The target is a type II toxin-antitoxin system RelE/ParE family toxin from Verrucomicrobiota.

Target sequence: MREIVFYESDLGNKPVEEFLDNLDPAPRAKVVRTLELLRAQHIVPSKFWQKLSGTNLWELRVEYAGNIYRLLAATAKGNRVILVHGFQKKSQKTPRQDMEIAEQRQKGYLQTHGYL

Starting antibody Fv, numbered sequentially along each chain: VH: EVQLQESGPSLVKPSQTLSLTCSVTGDSVTSGYWSWIRKFPGNKLEYMGYINEDGGTRYHPSLKSRISITRDTSKNQHYLQLSSVTTEDTATYYCANRGYDYWGEGTLVTVSA VL: DIVLTQSPATLSVTPGDSVSLSCRASQSVIRDFHWYQQKSHESPRLLIKYASIRTSGIPSRFSGSGSGTDFTLSINSVETEDFGMYFCQQINKFPATFGGGTKLEIK

In silico complex, binder last:
């Protein structure tokens, strides 16, 4: 099974946890259930979980009431999925700004844990 | 609701150790990061350091030789000690939680002869 | 340490005006960036977290934007209760650092 890890800054802050805590209860519950699917299932439908082309990032996509909630993640040894960025956008494309945030946090995590 | 309250002496002599207590209610001192921040005269804020969930600490490099942050889980308190104080350590001292959405009321500490 | 430079140092406005406060970081802090209000003799009040997320209970006239090195706090139609000091903070790299503040005062 996968280990879901929330990215933690140098100061102990967890921006993805904060993103989830700021969601209304209903969409938050759906994101949490989808994260449990990702943790527990060997095969996850691609509509929920995709590798982003041209990157080393993955995206969890959750639709609720016409909104798309997205969690960007890095993968690491030990079946770890590190949630590095959360955002809500209606567009199909992941905006460049959100990609850059996720990539910078991924780089920081991998350097701190000796993978780079 | 989380509440934080600083307590300790308001006047400390140079070369002494400043000791402050942060009392926490509504959360556990072992469930997150707990920070000390101070505000100097002239509105300059300085992050001093933290104690994390496991009791690990990290300190501002300029304070590293003089600062200690500890906790007592049975009292649900964490503590700041700053040794060898000078008049430049005169400030209002705050404790805050990980998310910075809860701060203590602050306590003014004056260092003077 | 990451230096945060706030501008302007003072804003004098009439209630009802809309204003923008600027904060610039000496290197990228991504969106690991907060805004605070501090009134006289009070502790800092977290307004905006992670550059753009309003804290619970903060009026919608407050908004934040920016990423990387340039950040803006906007107050749409300033109210009399909004006067006071505003600080920015980065939480990307230890130690956390704060800007020097912007004073919002009545004209």
């Amino acid at each position: 099974m996968r280990e879901i890890v929330f990215y933690e800054s140098d100061l102990g802050n967890k921006p993805v946890e904060e993103f989830l805590d700021n969601l209304d209860p209903a969409p938050r519950a759906k994101v949490v259930r989808t994260l449990e699917l990702l943790r527990a299932q060997h095969i996850v439908p691609s509509k929920f979980w995709q590798k982003l082309s041209g990157t080393n990032l993955w995206e969890l996509r959750v639709e609720y009431a016409g909104n798309i909630y997205r969690l960007l993640a890095a993968t690491a040894k030990g079946n770890r999925v590190i949630l590095v960025h959360g955002f809500q956008k209606k567009s199909q494309k992941t905006p460049r700004q959100d990609m850059e945030i996720a990539e910078q946090r991924q780089k920081g995590y991998l350097q701190t844990h000796g993978y780079l | 609701e989380v509440q934080l309250q600083e307590s300790g002496p308001s006047l400390v002599k140079p070369s002494q150790t400043l000791s402050l207590t942060c009392s926490v209610t509504g959360d556990s001192v072992t469930s997150g990061y707990w920070s000390w921040i101070r505000k100097f005269p002239g509105n300059k804020l300085e992050y001093m350091g933290y104690i994390n969930e496991d009791g690990g600490t990290r300190y501002h490099p300029s304070l590293k030789s003089r600062i200690s942050i500890t906790r007592d889980t049975s009292k649900n308190q964490h503590y700041l000690q700053l040794s060898s104080v000078t008049t430049e350590d005169t400030a209002t001292y705050y404790c805050a939680n990980r998310g910075y959405d809860y701060w203590g009321e602050g306590t003014l500490v004056t260092v003077s002869a | 340490d990451i230096v945060l430079t706030q501008s302007p140092a003072t804003l004098s406005v009439t209630p009802g005006d809309s204003v923008s406060l600027s904060c610039r970081a000496s290197q990228s802090v991504i969106r690991d960036f907060h805004w605070y209000q501090q009134k006289s003799h009070e502790s800092p009040r977290l307004l905006i977290k992670y550059a753009s997320i309003r804290t619970s209970g903060i009026p919608s006239r407050f908004s934040g934007s920016g990423s990387g090195t340039d950040f803006t706090l906007s107050i749409n139609s300033v109210e009399t209760e909004d006067f006071g000091m505003y600080f920015c903070q980065q939480i990307n790299k230890f130690p956390a650092t704060f800007g020097g503040g912007t004073k919002l005062e009545i004209k």

All structures and outcomes here are computed rather than measured, so read every effect on binding as a prediction.

Trial 1 introduces L:F94V, and what you get is a large decline in predicted binding. (L: marks the binder's light chain and H: its heavy chain; target residues have no prefix.) The phenylalanine, in CDR-L3, rests against target L11, whereas the valine variant cannot be placed reliably on the target. A short, branched side chain may leave that leucine uncovered, with nothing else changed to compensate. The starting design remains the current lead.

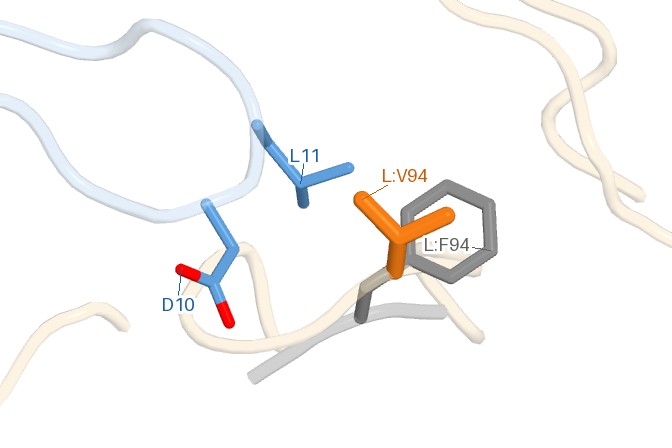
L:F94V beside target D10 and L11, with the old side chain in gray, the new one in orange and target residues in blue. Each close-up shows one of several predicted models, with close polar atoms joined by dashes; only those that persist from model to model count as bonds in the text.

In trial 2, the H:G99N variant's engagement with the target is predicted to intensify. The glycine in CDR-H3 only grazes N13, while asparagine supplies an amide that hydrogen-bonds to E18, a plausible source of the gain. Elsewhere, H:Y50 gains a hydrogen bond to the D10 backbone and H:R98 stops packing against N13. This variant becomes the current lead.

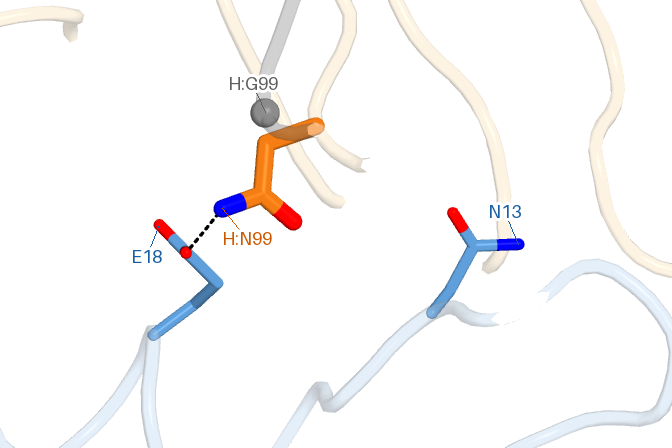
H:G99N with target N13 and E18.

In trial 3, L:R31N renders the binder far more potent in its predicted binding. Both side chains lie against I101 from CDR-L1, but asparagine also hydrogen-bonds to R105. The swap probably helps in two ways, giving the target's arginine a partner and removing a positive charge from its neighborhood. It is carried forward.

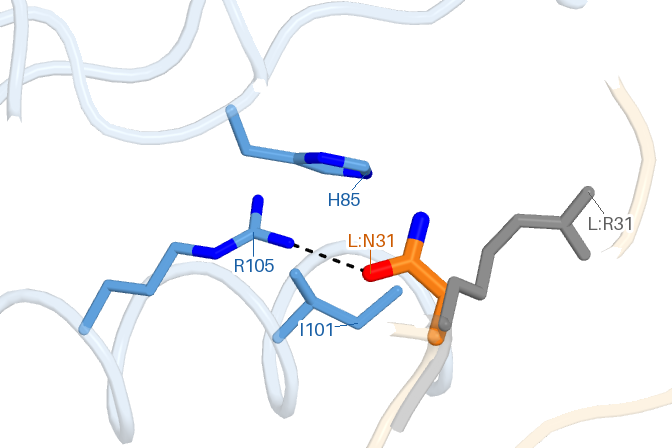
L:R31N with target H85, I101 and R105.

Introduce L:D32P and L:F94G together, as trial 4 does, and modeled binding falls steeply. In the current lead, L:D32 of CDR-L1 forms a salt bridge with R105 and L:F94 covers L11; the variant yields no trustworthy pose. Proline has no charge to offer and glycine no side chain to pack, so either could be responsible. Neither swap is kept.

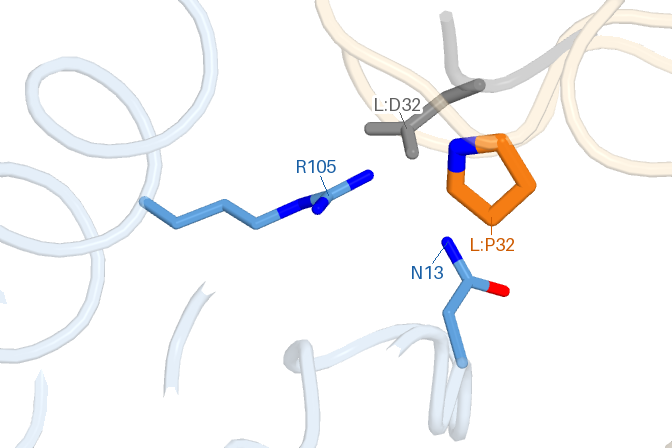
L:D32P with target N13 and R105, the variant laid onto the earlier design's pose.

In trial 5, the L:I91E variant's engagement is expected to fade sharply. The isoleucine, in CDR-L3, packs against N13 and hydrogen-bonds to it through its own backbone. Glutamate still bonds to N13, but other contacts disappear: the H:R98 salt bridge with E8, the H:N99 bond to E18 and the L:I53 packing against N22. A negative charge may be poorly accommodated beside this rather acidic stretch of the target, unsettling the wider interface. The isoleucine stays.

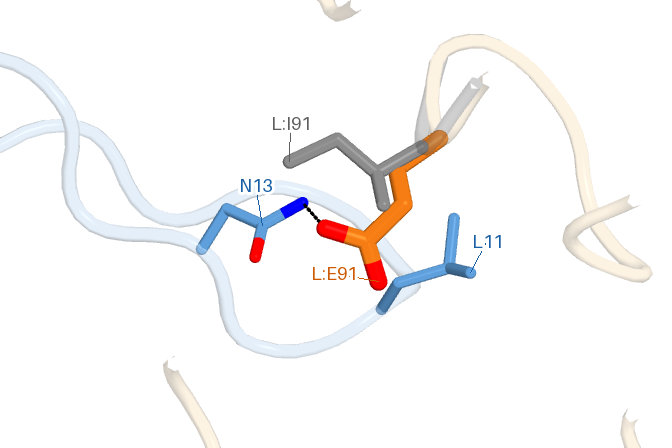
L:I91E with target L11 and N13.

In trial 6, L:I53L and L:A96L together make the binder more potent in the prediction. In CDR-L2, L:I53 meets only N22, whereas leucine, which branches farther from the backbone, lies across E18, F19 and N22 on a target helix. In CDR-L3, L:96 merely brushes L11 before and after. The L:R54 backbone gains a hydrogen bond to N22, while H:Y50 loses its bond to D10 and H:R98 its contacts with G12. The contacts point toward L:53, but neither swap is tested alone, so the credit belongs to the pair. Both join the current lead.

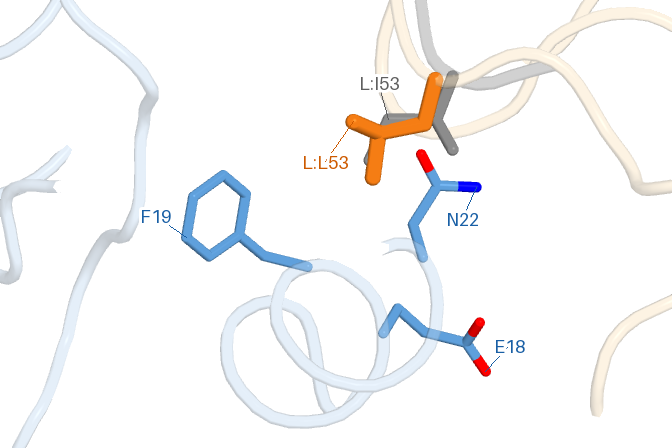
L:I53L with target E18, F19 and N22.

Trial 7 introduces L:Y50R, and the result is a large drop in computed binding. The CDR-L2 tyrosine packs against P15 and E18. Arginine keeps the P15 contact and forms a salt bridge with E18, but it also comes close to the positive R105. Meanwhile L:K49 loses its own bridge to E18, and L:L53 comes away from F19 and N22. The new ion pair seems only to replace an existing one, at the price of repulsion and lost packing. The swap is dropped.

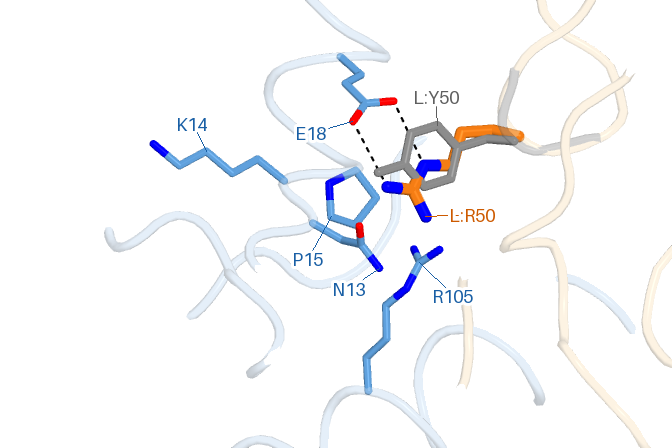
L:Y50R with target N13, K14, P15, E18 and R105.

In trial 8, predicted engagement remains about steady for the variant carrying H:Y50W and L:F94N. The CDR-H2 tyrosine only skims D10 and L11, and the larger tryptophan packs against L11. Asparagine at L:94, in turn, gives up most of the phenylalanine's contact with that leucine. H:Y33 also leaves L11 and bonds to E8, and H:R58 bonds to the D10 backbone. One aromatic ring may be standing in for another across the two chains. The current lead is unchanged.

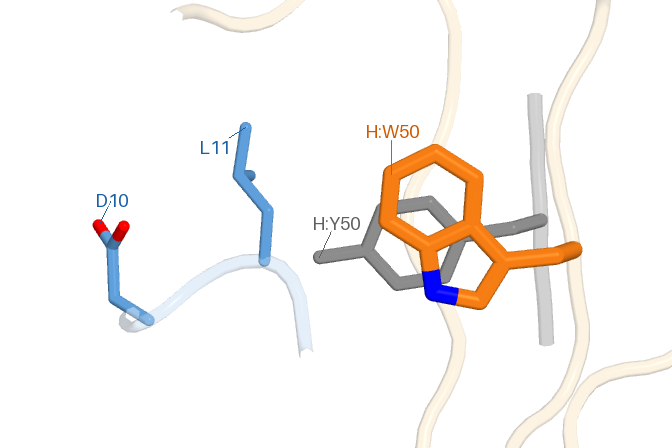
H:Y50W with target D10 and L11.

In trial 9, H:Y33M renders the binder neither clearly more nor less potent in the model. The CDR-H1 tyrosine contacts L11 and G12. Methionine keeps only L11, while H:R98 regains its hydrogen bond to the G12 backbone. A flexible nonpolar side chain appears sufficient here, but it brings no advantage and is not adopted.

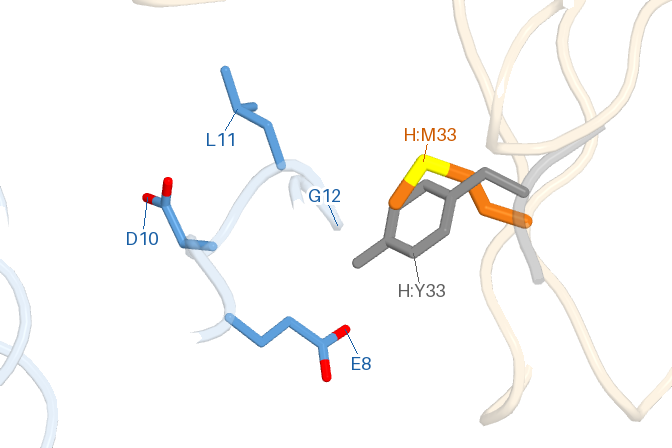
H:Y33M with target E8, D10, L11 and G12.

Introduce L:D32W in trial 10 and you get a severe decline in predicted binding. The aspartate that pairs with R105 gives way to a bulky, neutral ring, and no dependable binding arrangement emerges. Unlike trial 4, this isolates the position, suggesting that its negative charge, its small size or both matter. The aspartate is retained.

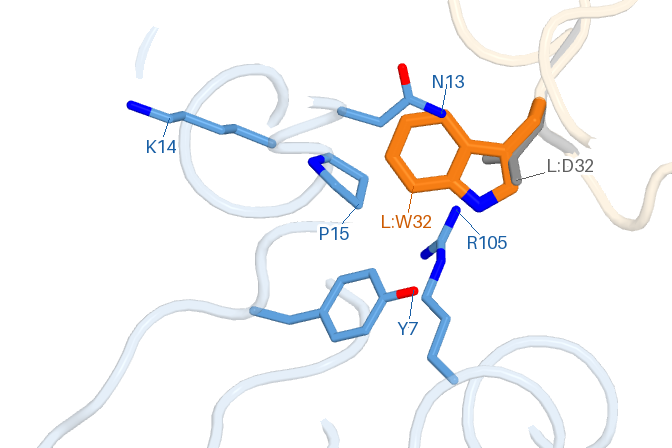
L:D32W with target Y7, N13, K14, P15 and R105, the variant laid onto the earlier design's pose.

In trial 11, the L:I30L variant's modeled engagement holds roughly level. The CDR-L1 isoleucine sits against I101, Q104 and R105, and leucine keeps the first two. The framework residue L:S67 switches from packing against Q97 to hydrogen-bonding with it. This helical surface seems to accept either nonpolar shape, and the current lead stands.

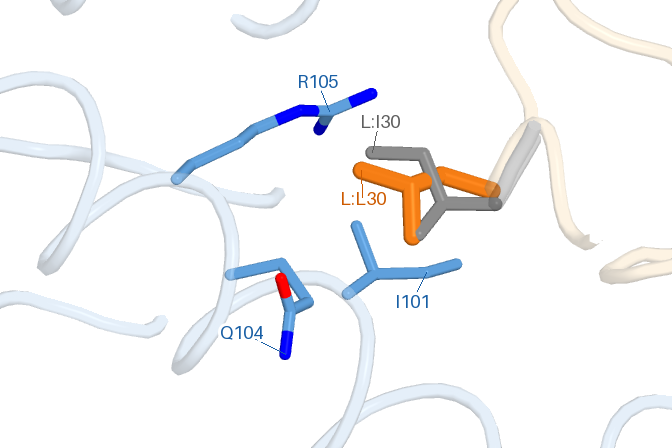
L:I30L with target I101, Q104 and R105.

In trial 12, L:K49Q is predicted to render the binder less potent. This framework lysine forms a salt bridge with E18, which glutamine replaces with a hydrogen bond. Since the partner stays the same, the loss of charge attraction is the likely cost. The lysine stays.

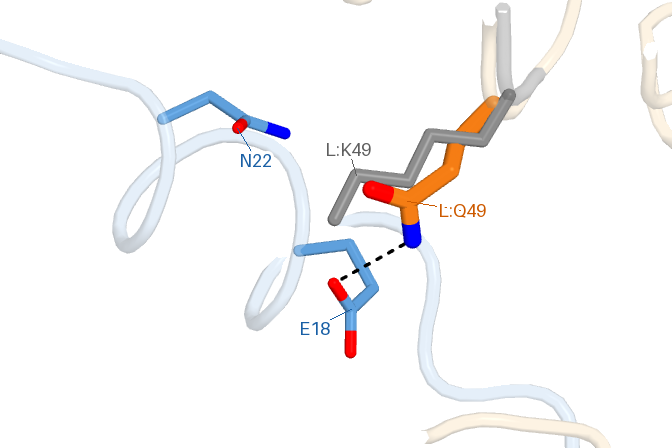
L:K49Q with target E18 and N22.

Trial 13 introduces H:Y50F, with no appreciable shift in computed binding. Tyrosine and phenylalanine both make only glancing contact with D10 and L11. They differ by a hydroxyl group, which apparently contributes little in the current lead. The swap is not taken up.

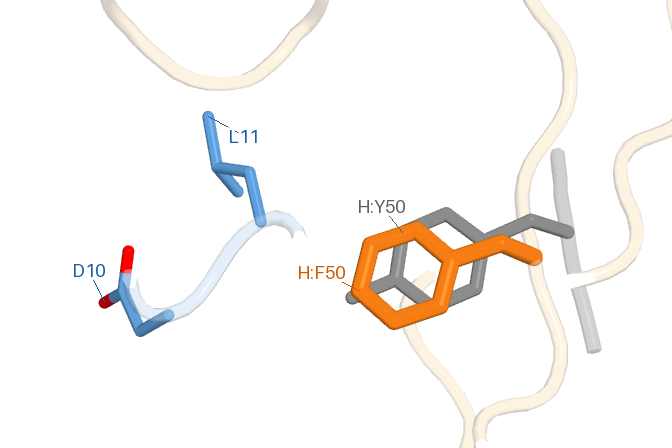
H:Y50F with target D10 and L11.

In trial 14, the variant with L:I30N and L:F94L is expected to engage the target more weakly. Asparagine at L:30 keeps I101, trades packing for a hydrogen bond at Q104 and loses R105, while L:S67 again switches to a hydrogen bond with Q97. Leucine at L:94 still lies against L11. Reduced nonpolar surface at either site could explain the decline, but the two cannot be separated. Both are set aside.

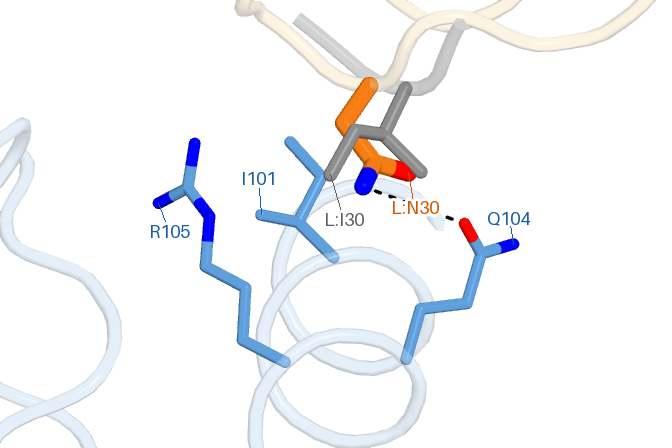
L:I30N with target I101, Q104 and R105.

In trial 15, L:Y50K and L:R54E leave the binder far less potent in the prediction. The current lead has L:Y50 against P15 and E18 and the L:R54 backbone bonded to N22; the variant's placement is too uncertain to read contacts from. Replacing the ring with a positive side chain echoes trial 7, although the charge reversal at L:54, also in CDR-L2, may contribute. Neither is carried forward.

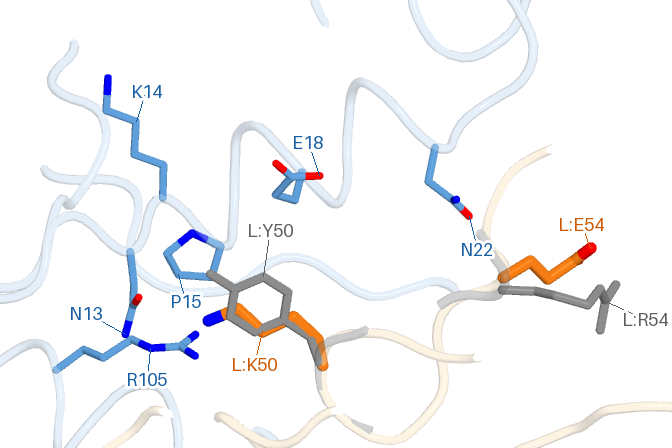
L:Y50K and L:R54E with target N13, K14, P15, E18, N22 and R105, the variant laid onto the earlier design's pose.

Introduce L:I91L in trial 16 and predicted binding hardly moves. Leucine loses the side-chain packing against N13 but preserves the backbone hydrogen bond. H:Y50 and H:R98 regain bonds to the backbones of D10 and G12, respectively, which may offset that loss. The current lead keeps its isoleucine.

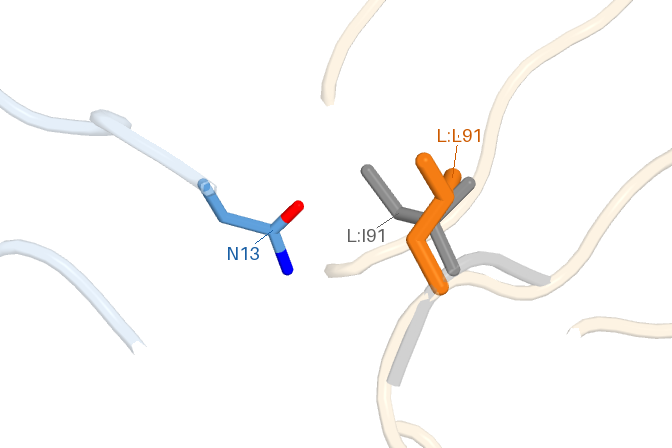
L:I91L with target N13.

In trial 17, the L:I91T variant's computed engagement stays about the same. Threonine retains the backbone bond to N13 and replaces the packing with a further hydrogen bond, while L:Y50 comes to rest against N13. Read with trials 5 and 16, this suggests that the site accepts neutral side chains of differing polarity as long as the backbone bond survives. The current lead is retained.

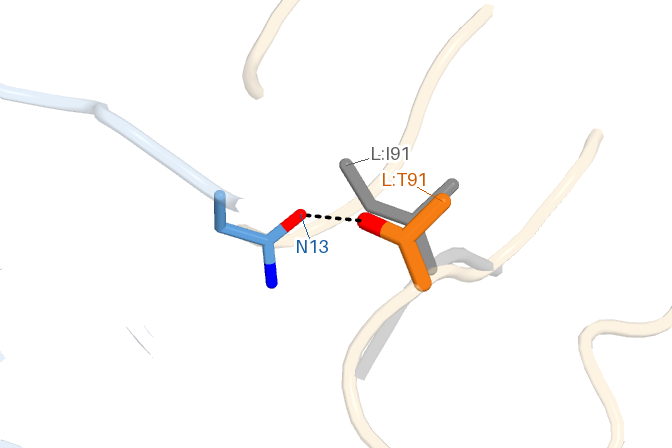
L:I91T with target N13.

In trial 18, L:N31I and L:I91V render the binder much less potent in the model, and it adopts a different pose. L:31 leaves I101 and R105, and its isoleucine packs against target R28, A29 and V32 instead. Valine at L:91 loses N13 and finds no consistent partner. An isoleucine side chain cannot hydrogen-bond to R105, which may help explain the move, but neither swap is isolated. Both are discarded.

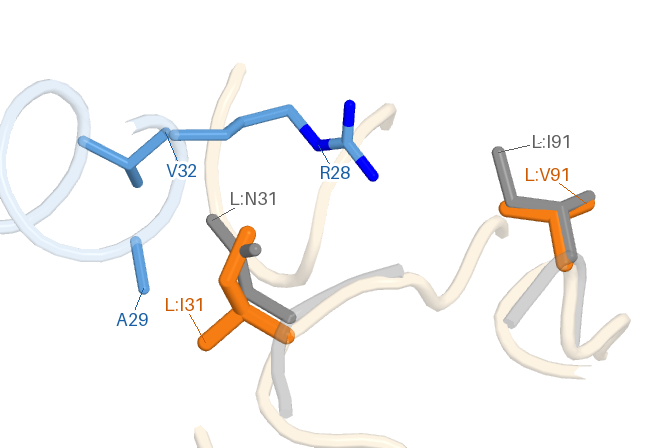
L:N31I and L:I91V with target R28, A29 and V32, the old binder laid onto the new pose.

The best design overall is the lead from trial 6, carrying H:G99N, L:R31N, L:I53L and L:A96L. It is predicted to bind far better than the starting design, and its interface is modeled with confidence.

Final sequence: VH: EVQLQESGPSLVKPSQTLSLTCSVTGDSVTSGYWSWIRKFPGNKLEYMGYINEDGGTRYHPSLKSRISITRDTSKNQHYLQLSSVTTEDTATYYCANRNYDYWGEGTLVTVSA VL: DIVLTQSPATLSVTPGDSVSLSCRASQSVINDFHWYQQKSHESPRLLIKYASLRTSGIPSRFSGSGSGTDFTLSINSVETEDFGMYFCQQINKFPLTFGGGTKLEIK

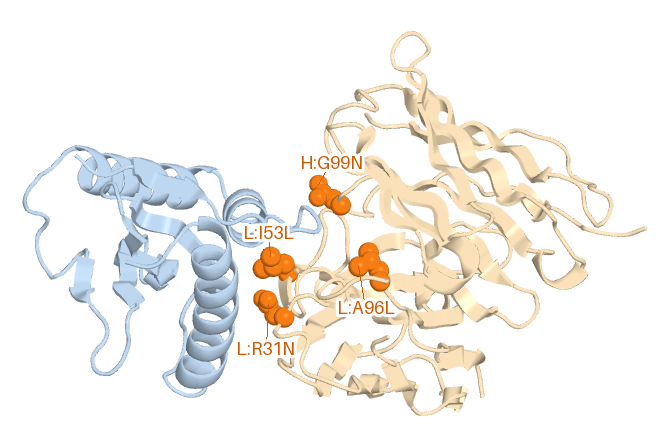
The whole final complex, with the target in pale blue, the binder in pale orange and side chains that differ from the start as orange spheres.

The predictions favor a binder that holds two helical patches and a loop, mostly through its light chain. At the patch around I101 and R105, they favor a small acidic residue at L:32 and a neutral hydrogen-bonding amide at L:31, both addressing R105, with isoleucine or leucine at L:30 for packing. At the patch from P15 to N22, they favor surrounding E18 with a positive charge at L:49, a hydrogen-bond donor at H:99 and tyrosine at L:50. Leucine at L:53, tested only alongside L:A96L, extends the packing along that helix.

On the loop, the models favor a neutral residue at L:91 that keeps its backbone bond to N13, and a large nonpolar group against L11. L:F94 provides that cover, though tryptophan at H:50 may be able to substitute. There is some latitude at H:33, which accepts methionine, and at H:50, which accepts phenylalanine.

The predictions argue against a positive charge at L:31 or L:50, a negative charge at L:91, neutralizing L:K49, replacing L:D32 with a bulky neutral residue, and shrinking L:F94 without covering L11 another way. They also caution against judging a swap by its own new contact, since a salt bridge gained at one position can come with larger losses among its neighbors.